Student: The target is a pyridoxamine 5'-phosphate oxidase family protein from Bacteria, and the binder is a 64-residue minibinder.
Target sequence: MEDLPVVSVLDRDECVDRLSAAPLARILVSVRCLPTALPARIRILNREKILIASTDTSILLAAQRHDVLTVQVDGVDEQDHTWSVVASGIAEVAAESEQMNDVLAGAPGFSGQLVSLPMSVVVGQRH
Starting binder sequence: SVEKLVDKRIEKIESEEFKEVYGKNADKILKAFKKAIKKYGYDNFYYINRKYFYKAAAKARASQ

Here is the predicted structure of the unmutated complex.
Amino acid sequence: MEDLPVVSVLDRDECVDRLSAAPLARILVSVRCLPTALPARIRILNREKILIASTDTSILLAAQRHDVLTVQVDGVDEQDHTWSVVASGIAEVAAESEQMNDVLAGAPGFSGQLVSLPMSVVVGQRH
Amino acid sequence: SVEKLVDKRIEKIESEEFKEVYGKNADKILKAFKKAIKKYGYDNFYYINRKYFYKAAAKARASQ
């Protein structure tokens, strides 16, 4: 018999809270049809979009082409439960007003443009 | 909207660039992706996109 773990679904506010607290994420991207997962720094803007900072041209190219990106964050909460949150959307190069968010623009080694990802789909689980 | 995400992904799989990379596997990936959308619905986009796009493309690349 197969034992299943107890899993609860995180609502959107819980998902956004956990994304907001996570300075680093994995970005699932496909540029020139090659799938990859890349680390990037993130911030949440207005509880509706993710700003992504990466030195990797694949993420910027995906934004320039308005491709789908997925952001994944995992962690362990204060009650020692594991959790994951994923968000998907159509990527864009961030507007200049969003680029003035200096926390991400000042990240070590960052010299590119920020990517903006509206969270069209957000799902989360807690184990 | 989720429909826009699905449409964008299908457009990529149907593209000439994708066909150049994956050959006959591109058609297999497209058929399986569309079938998964019909079976699981748009609300399961993350699962479908991960399994039937990213993992499927990685598997096809490994076999080429």
The structures and binding effects here are all computed, not measured, and may be mistaken. The first variant is K8R + F18Y. In the starting design, K8 on the binder's helix 1 packs against the target's H66, and F18 on helix 2 packs against the target's C33. What happens?

Tutor: Predicted affinity rises, so both substitutions are carried forward. R8 now hydrogen-bonds to the backbone of the target's H66 and packs on V68 and I90, while Y18 keeps the C33 contact. The binder's R9 also gains packing on V68. Arginine's larger charged group probably reaches more of the target than lysine's, but the two substitutions came together, so neither can claim the gain.

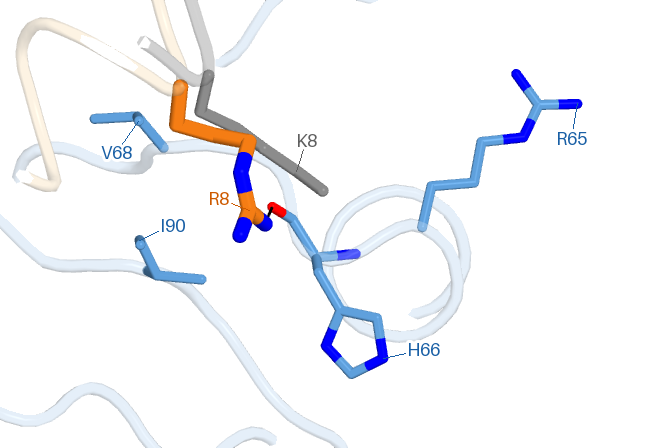
Close-up of K8R, with the old side chain in gray, the new one in orange and the target's R65, H66, V68 and I90 in blue. Here and below, any dashes link polar atoms that lie close in one sampled model; the text follows the consensus of the predictions, so the two can differ.

Student: Next is K12L, also on helix 1. In the working design, K12 makes only slight contact with the target's S30, C33 and D67. Does a greasy side chain help or hurt there?

Tutor: It is predicted to be helpful, and L12 joins the working design. The contacts don't explain why: L12 only grazes S30 and C33, its touch on D67 is gone, and the binder's F45 loses its packing on V68. Perhaps lysine's charge was poorly used here, but that is a guess.

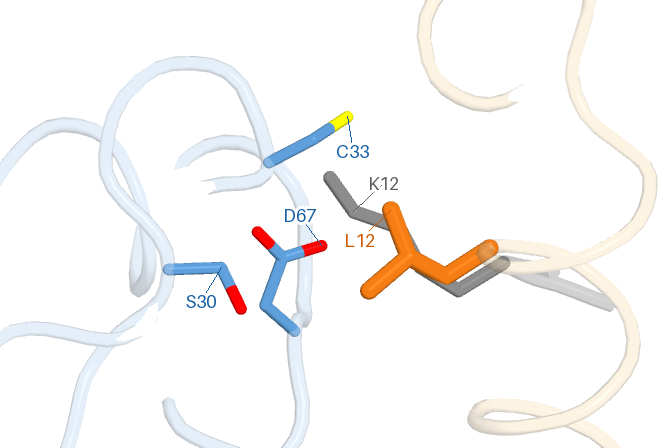
Close-up of K12L, with the target's S30, C33 and D67.

Student: Now R8Y + Y22I + R61L. R8 hydrogen-bonds to the backbone of the target's R65 and H66, forms a salt bridge with D67 and packs on V68. Y22, on helix 2, hydrogen-bonds to the backbone of C33 and packs on it. R61, on helix 4, packs on L34.

Tutor: Predicted affinity falls a long way, and the working design stays as it was. The model gives no reliable placement for this variant, so its new contacts can't be read. A likely factor is that tyrosine lacks the positive charge R8 offers to acidic D67, though three substitutions at once leave the blame unassigned.

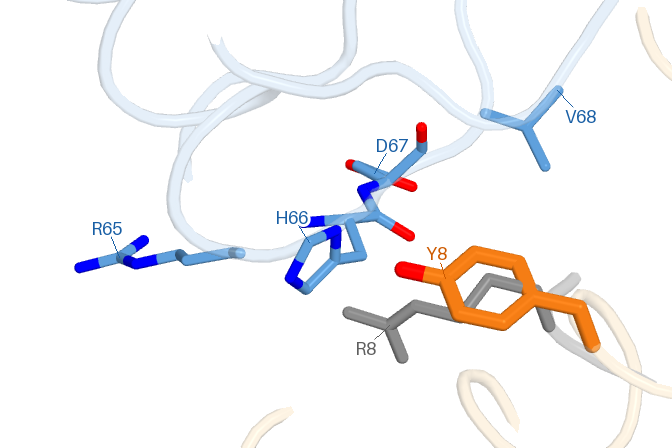
Close-up of R8Y, with the target's R65, H66, D67 and V68.

Student: What about R9L + Y46L? R9 hydrogen-bonds to the backbone of the target's V68 and packs on it. Y46, on helix 4, packs on V86 and V123.

Tutor: This pair is predicted to be very harmful and is dropped. Again the predicted complex is too uncertain to show what either leucine touches. One possibility is that a purely greasy side chain at position 9 sits badly near the target's charged D67, but the pair can't be separated.

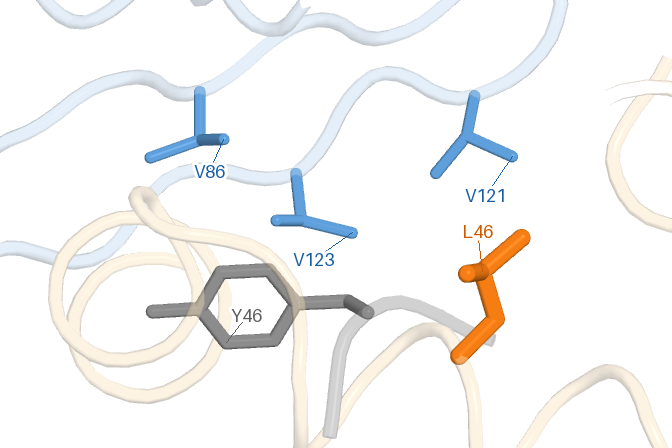
Close-up of Y46L, laid onto the earlier design's pose, with the target's V86, V121 and V123.

Student: Then L5Q + F45Y + F53Y. L5, on helix 1, packs on the target's V68, S88, G89, I90, S120 and V121. F45 packs on V121, and F53 has a slight contact with S30. Both phenylalanines are on helix 4.

Tutor: Predicted affinity is much lower, and none of the three is kept. No trustworthy pose emerges, so there are no new contacts to compare. L5 is the natural suspect, since glutamine would bring a polar group into a largely greasy patch, but the variant doesn't isolate it.

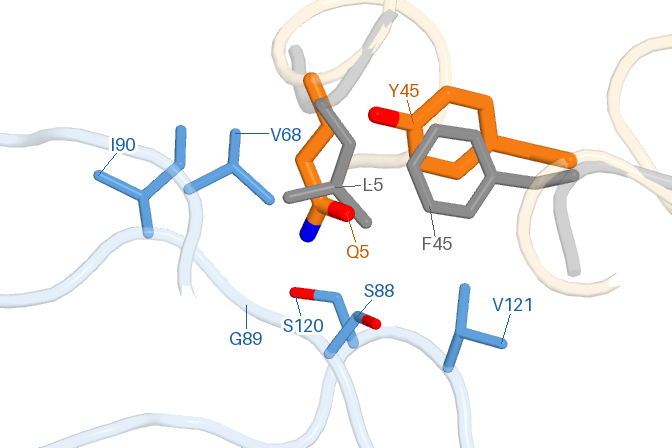
Close-up of L5Q and F45Y, laid onto the earlier design's pose, with the target's V68, S88, G89, I90, S120 and V121.

Student: F45Y appears again in E17Q + F45Y + A58G. E17, on helix 2, packs on the target's C33, F45 packs on V121, and A58, on helix 4, lightly touches P35.

Tutor: Predicted affinity is lower, though the drop is not among the large ones, and the working design is unchanged. Q17 still packs on C33 and Y45 on V121. G58 has no lasting contact, and R9 loses its hydrogen bond to the backbone of V68. Glycine tends to loosen helices, which may contribute, but the three effects can't be told apart.

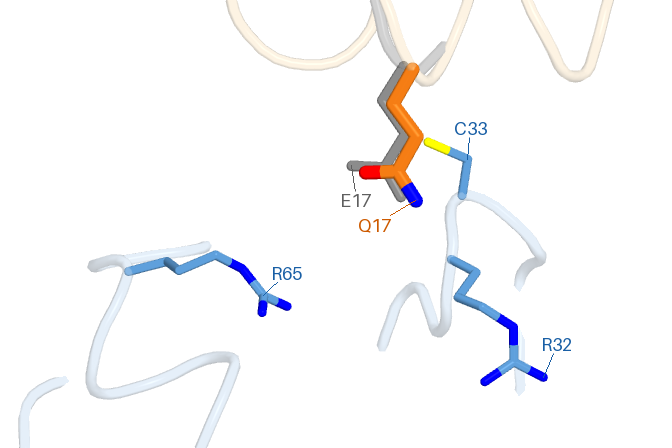
Close-up of E17Q, with the target's R32, C33 and R65.

Student: Consider R9S + Y18A + Y46M. R9 holds the backbone of the target's V68 and packs on that residue, Y18 packs on C33, and Y46 packs on V86 and V123.

Tutor: The combination is predicted to be strongly harmful, so all three revert. The model can't settle on a pose, which leaves the new contacts unknown. Serine and alanine are much smaller than the residues they replace and may leave space unfilled, but the variant doesn't say which change matters most.

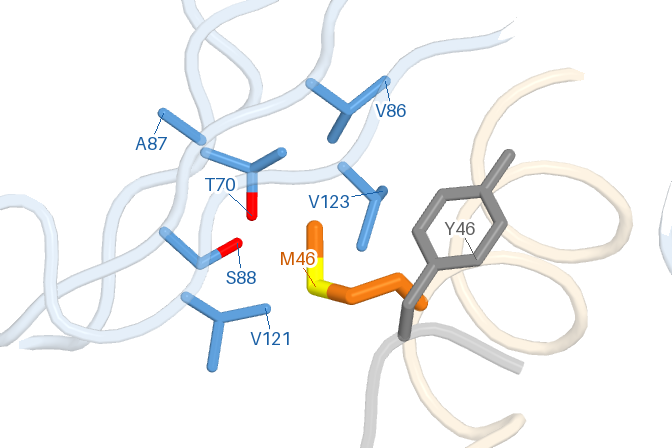
Close-up of Y46M, with the target's T70, V86, A87, S88, V121 and V123.

Student: R8K + R9L + Y46I changes two neighbouring arginines and the same tyrosine. R8 holds the backbone of the target's R65 and H66, pairs with D67 and packs on V68. R9 bonds to the backbone of V68 and packs there, while Y46 packs on V86 and V123.

Tutor: Predicted affinity drops sharply, and the working design stands. With no dependable pose, the contacts offer no explanation. R8K at least preserves the positive charge, so the greasy R9L looks more suspect, particularly as it also featured in the failed pair with Y46L. That remains an inference.

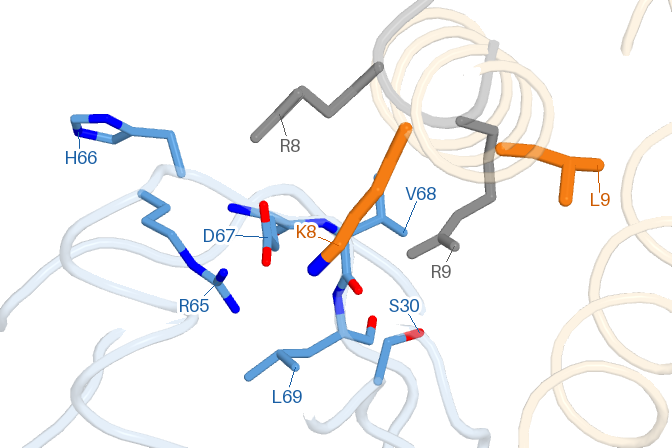
Close-up of R8K and R9L, laid onto the earlier design's pose, with the target's S30, R65, H66, D67, V68 and L69.

Student: Position 12 comes up again with L12N, alone. L12 makes only slight contact with the target's S30 and C33.

Tutor: Predicted affinity is higher, and N12 enters the working design. It hydrogen-bonds with the target's D67, and R8 now packs on D67 and I90 as well. Asparagine is polar without being charged, which probably suits a spot beside D67 better than leucine does. As a single substitution, this one earns its own credit within the predictions.

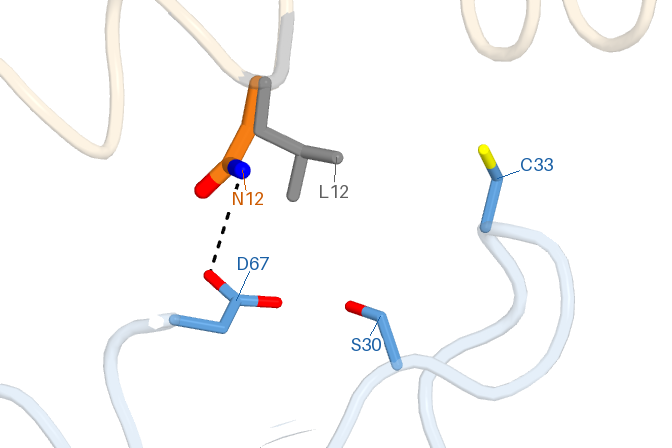
Close-up of L12N, with the target's S30, C33 and D67.

Student: K4E is another single substitution. K4, on helix 1, only grazes the target's I90. Can such a marginal residue matter?

Tutor: Here it seems to: predicted affinity falls, and K4 stays. E4 grazes I90 just as K4 did, so the contacts don't account for the loss. The reversal of charge is the obvious candidate, since charges can act beyond direct contact.

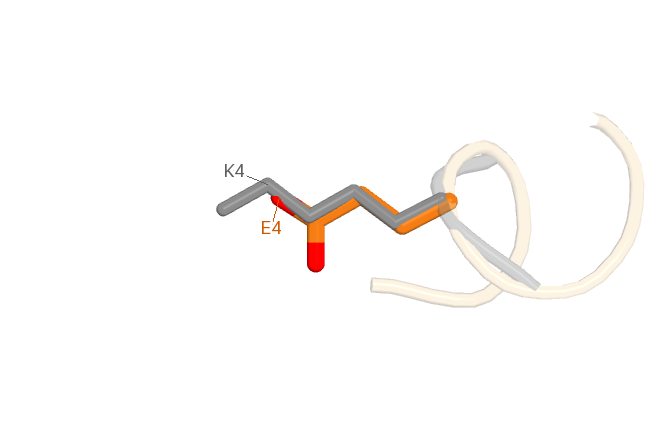
Close-up of K4E, where no target residue is close enough to be drawn.

Student: What does K4Y + F45M + R61I do? K4 grazes the target's I90, F45 packs on V121, and R61 packs on L34.

Tutor: It is predicted to be very harmful, and nothing is carried forward. The pose is again too unsure to yield contacts. Losing the positive charge at position 4 may play a part, as it might have in K4E, but F45M and R61I are equally open to blame.

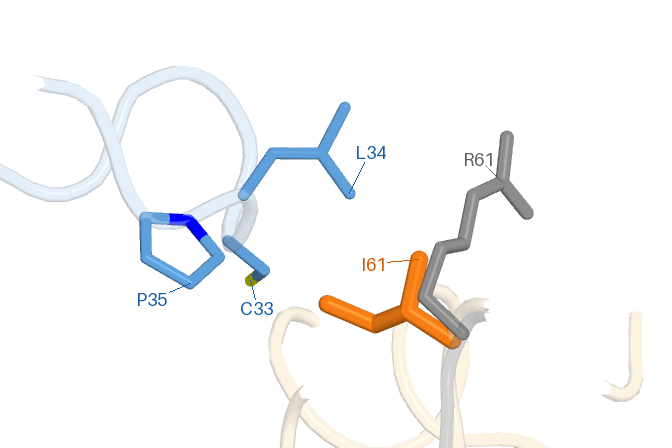
Close-up of R61I, laid onto the earlier design's pose, with the target's C33, L34 and P35.

Student: R61S tests that position by itself. R61 packs on the target's L34.

Tutor: It is predicted to be harmless: affinity comes out about the same, and the working design keeps R61. S61 only brushes L34, while the binder's Y54 gains packing on T70. Arginine's length and charge therefore seem to add little here, perhaps because L34 is a greasy residue that gives the charge no partner.

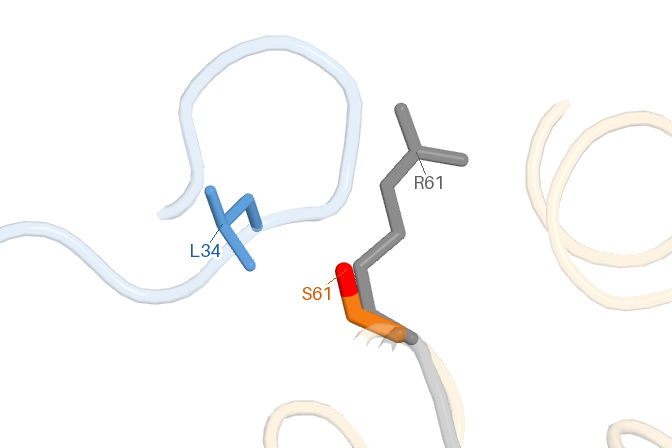
Close-up of R61S, with the target's L34.

Student: Now three histidines: K4H + L5H + Y18H. K4 grazes the target's I90, L5 packs on V68, S88, G89, I90 and S120, and Y18 packs on C33.

Tutor: Predicted affinity plunges, and all three are rejected. No convincing pose is available. Histidine is more polar than leucine, so L5H may suit the greasy patch poorly, much as L5Q might. Still, neither variant changes position 5 alone.

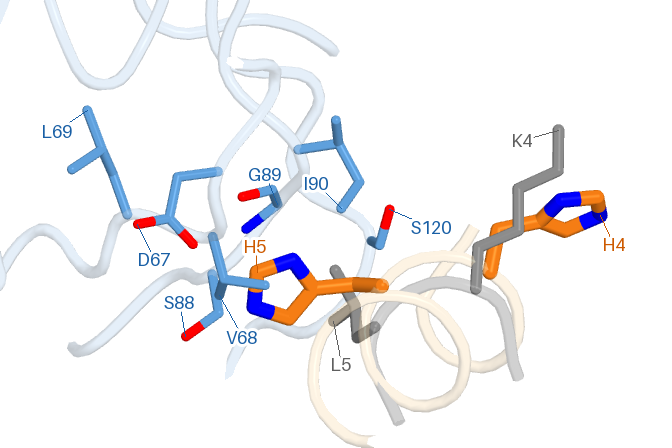
Close-up of K4H and L5H, laid onto the earlier design's pose, with the target's D67, V68, L69, S88, G89, I90 and S120.

Student: And F53E alone? F53 has just a slight contact with the target's S30.

Tutor: Despite that small contact, predicted affinity falls far, and F53 remains. The binder shifts on the target. E53 packs on P35, V21 reaches L34, F45 reaches V68 and Y46 reaches T70, but R9 loses its salt bridge with D67 and its packing on V68, and N12 loses its hydrogen bond with D67. A charged side chain probably fits poorly where a greasy aromatic one sat.

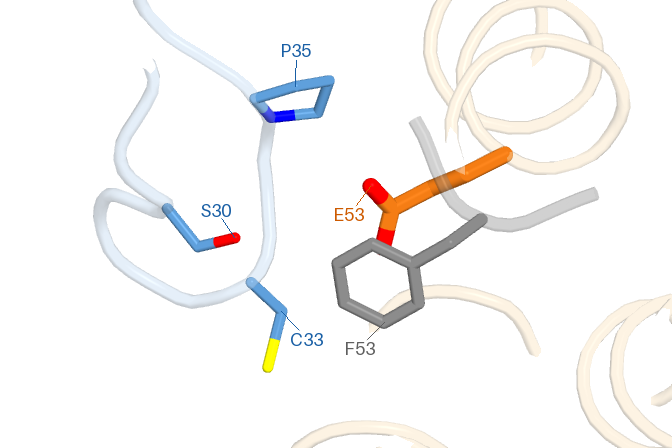
Close-up of F53E, with the target's S30, C33 and P35.

Student: V21F goes the other way, swapping one greasy residue for a bigger one. V21, on helix 2, packs on the target's C33.

Tutor: Predicted affinity is lower, so V21 stays. F21 keeps C33 and adds L34, so the contact list alone would not suggest a loss. The extra bulk may crowd its surroundings.

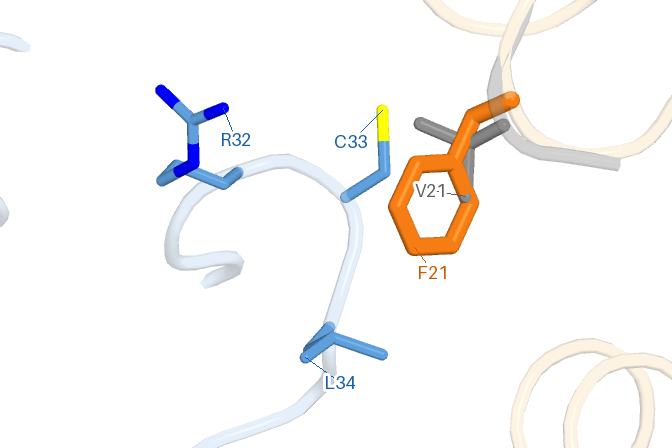
Close-up of V21F, with the target's R32, C33 and L34.

Student: R8K + R9Q + Y46M revisits three positions. R8 bonds to the backbone of the target's R65 and H66 and packs on D67, V68 and I90. R9 has a salt bridge with D67, a hydrogen bond to the backbone of V68 and packing on V68. Y46 packs on V86 and V123.

Tutor: Predicted affinity rises, and all three are carried forward. K8 keeps the bond to R65's backbone and the same packing. Q9 retains only its packing on V68. M46 spreads over V86, A87, S88, V121 and V123. Elsewhere, R50 hydrogen-bonds with Q72 and Y54 packs on T70, while F45 loses V121. Methionine's flexible, greasy side chain probably suits that valine-rich surface, but the gain belongs to the trio.

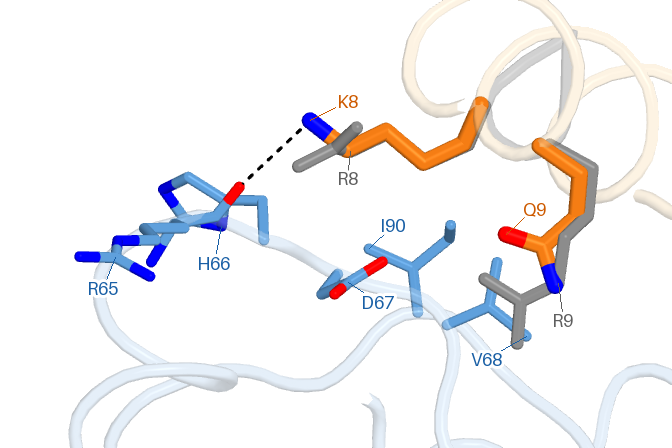
Close-up of R8K and R9Q, with the target's R65, H66, D67, V68 and I90.

Student: Which design is best overall, and how does it differ from the start?

Tutor: It is this working design, with predicted affinity far higher than the start's and a confidently modelled interface. Four substitutions remain: R9Q, K12N, F18Y and Y46M. Position 8 is back to lysine.
Final binder sequence: SVEKLVDKQIENIESEEYKEVYGKNADKILKAFKKAIKKYGYDNFMYINRKYFYKAAAKARASQ

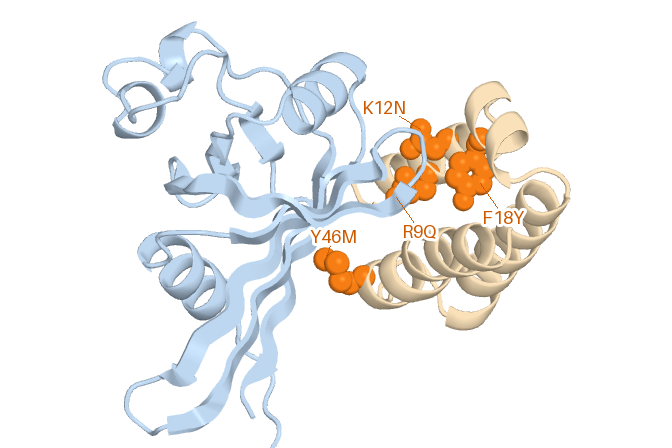
The whole final complex, with the target in pale blue, the binder in pale orange and the side chains that differ from the start as orange spheres.

Student: So what does this target want from a binder?

Tutor: The predictions favor a greasy core with polar residues beside it. At position 5, keep leucine against the target's V68, G89 and I90; polar replacements appeared only in variants that fell far. At 46, methionine covers V86, A87, V121 and V123 in the best design, though it also appeared in a failed trio, so its worth depends on its companions or is still unproven.

Around the target's D67, position 8 favors a positive charge, lysine or arginine. Position 12 favors asparagine, the clearest lesson, since single substitutions put it above leucine and leucine above lysine. Position 9 accepts arginine or glutamine, while leucine and serine appeared only in failed combinations.

Near C33, the best design uses E17, Y18, V21 and Y22, and enlarging V21 is predicted to hurt. On helix 4, keep F53 greasy and avoid glutamate there; Y54 and A57 pack on P35. Keep K4 positive, even though it hardly touches the target. Position 61 looks free to vary, at least to serine.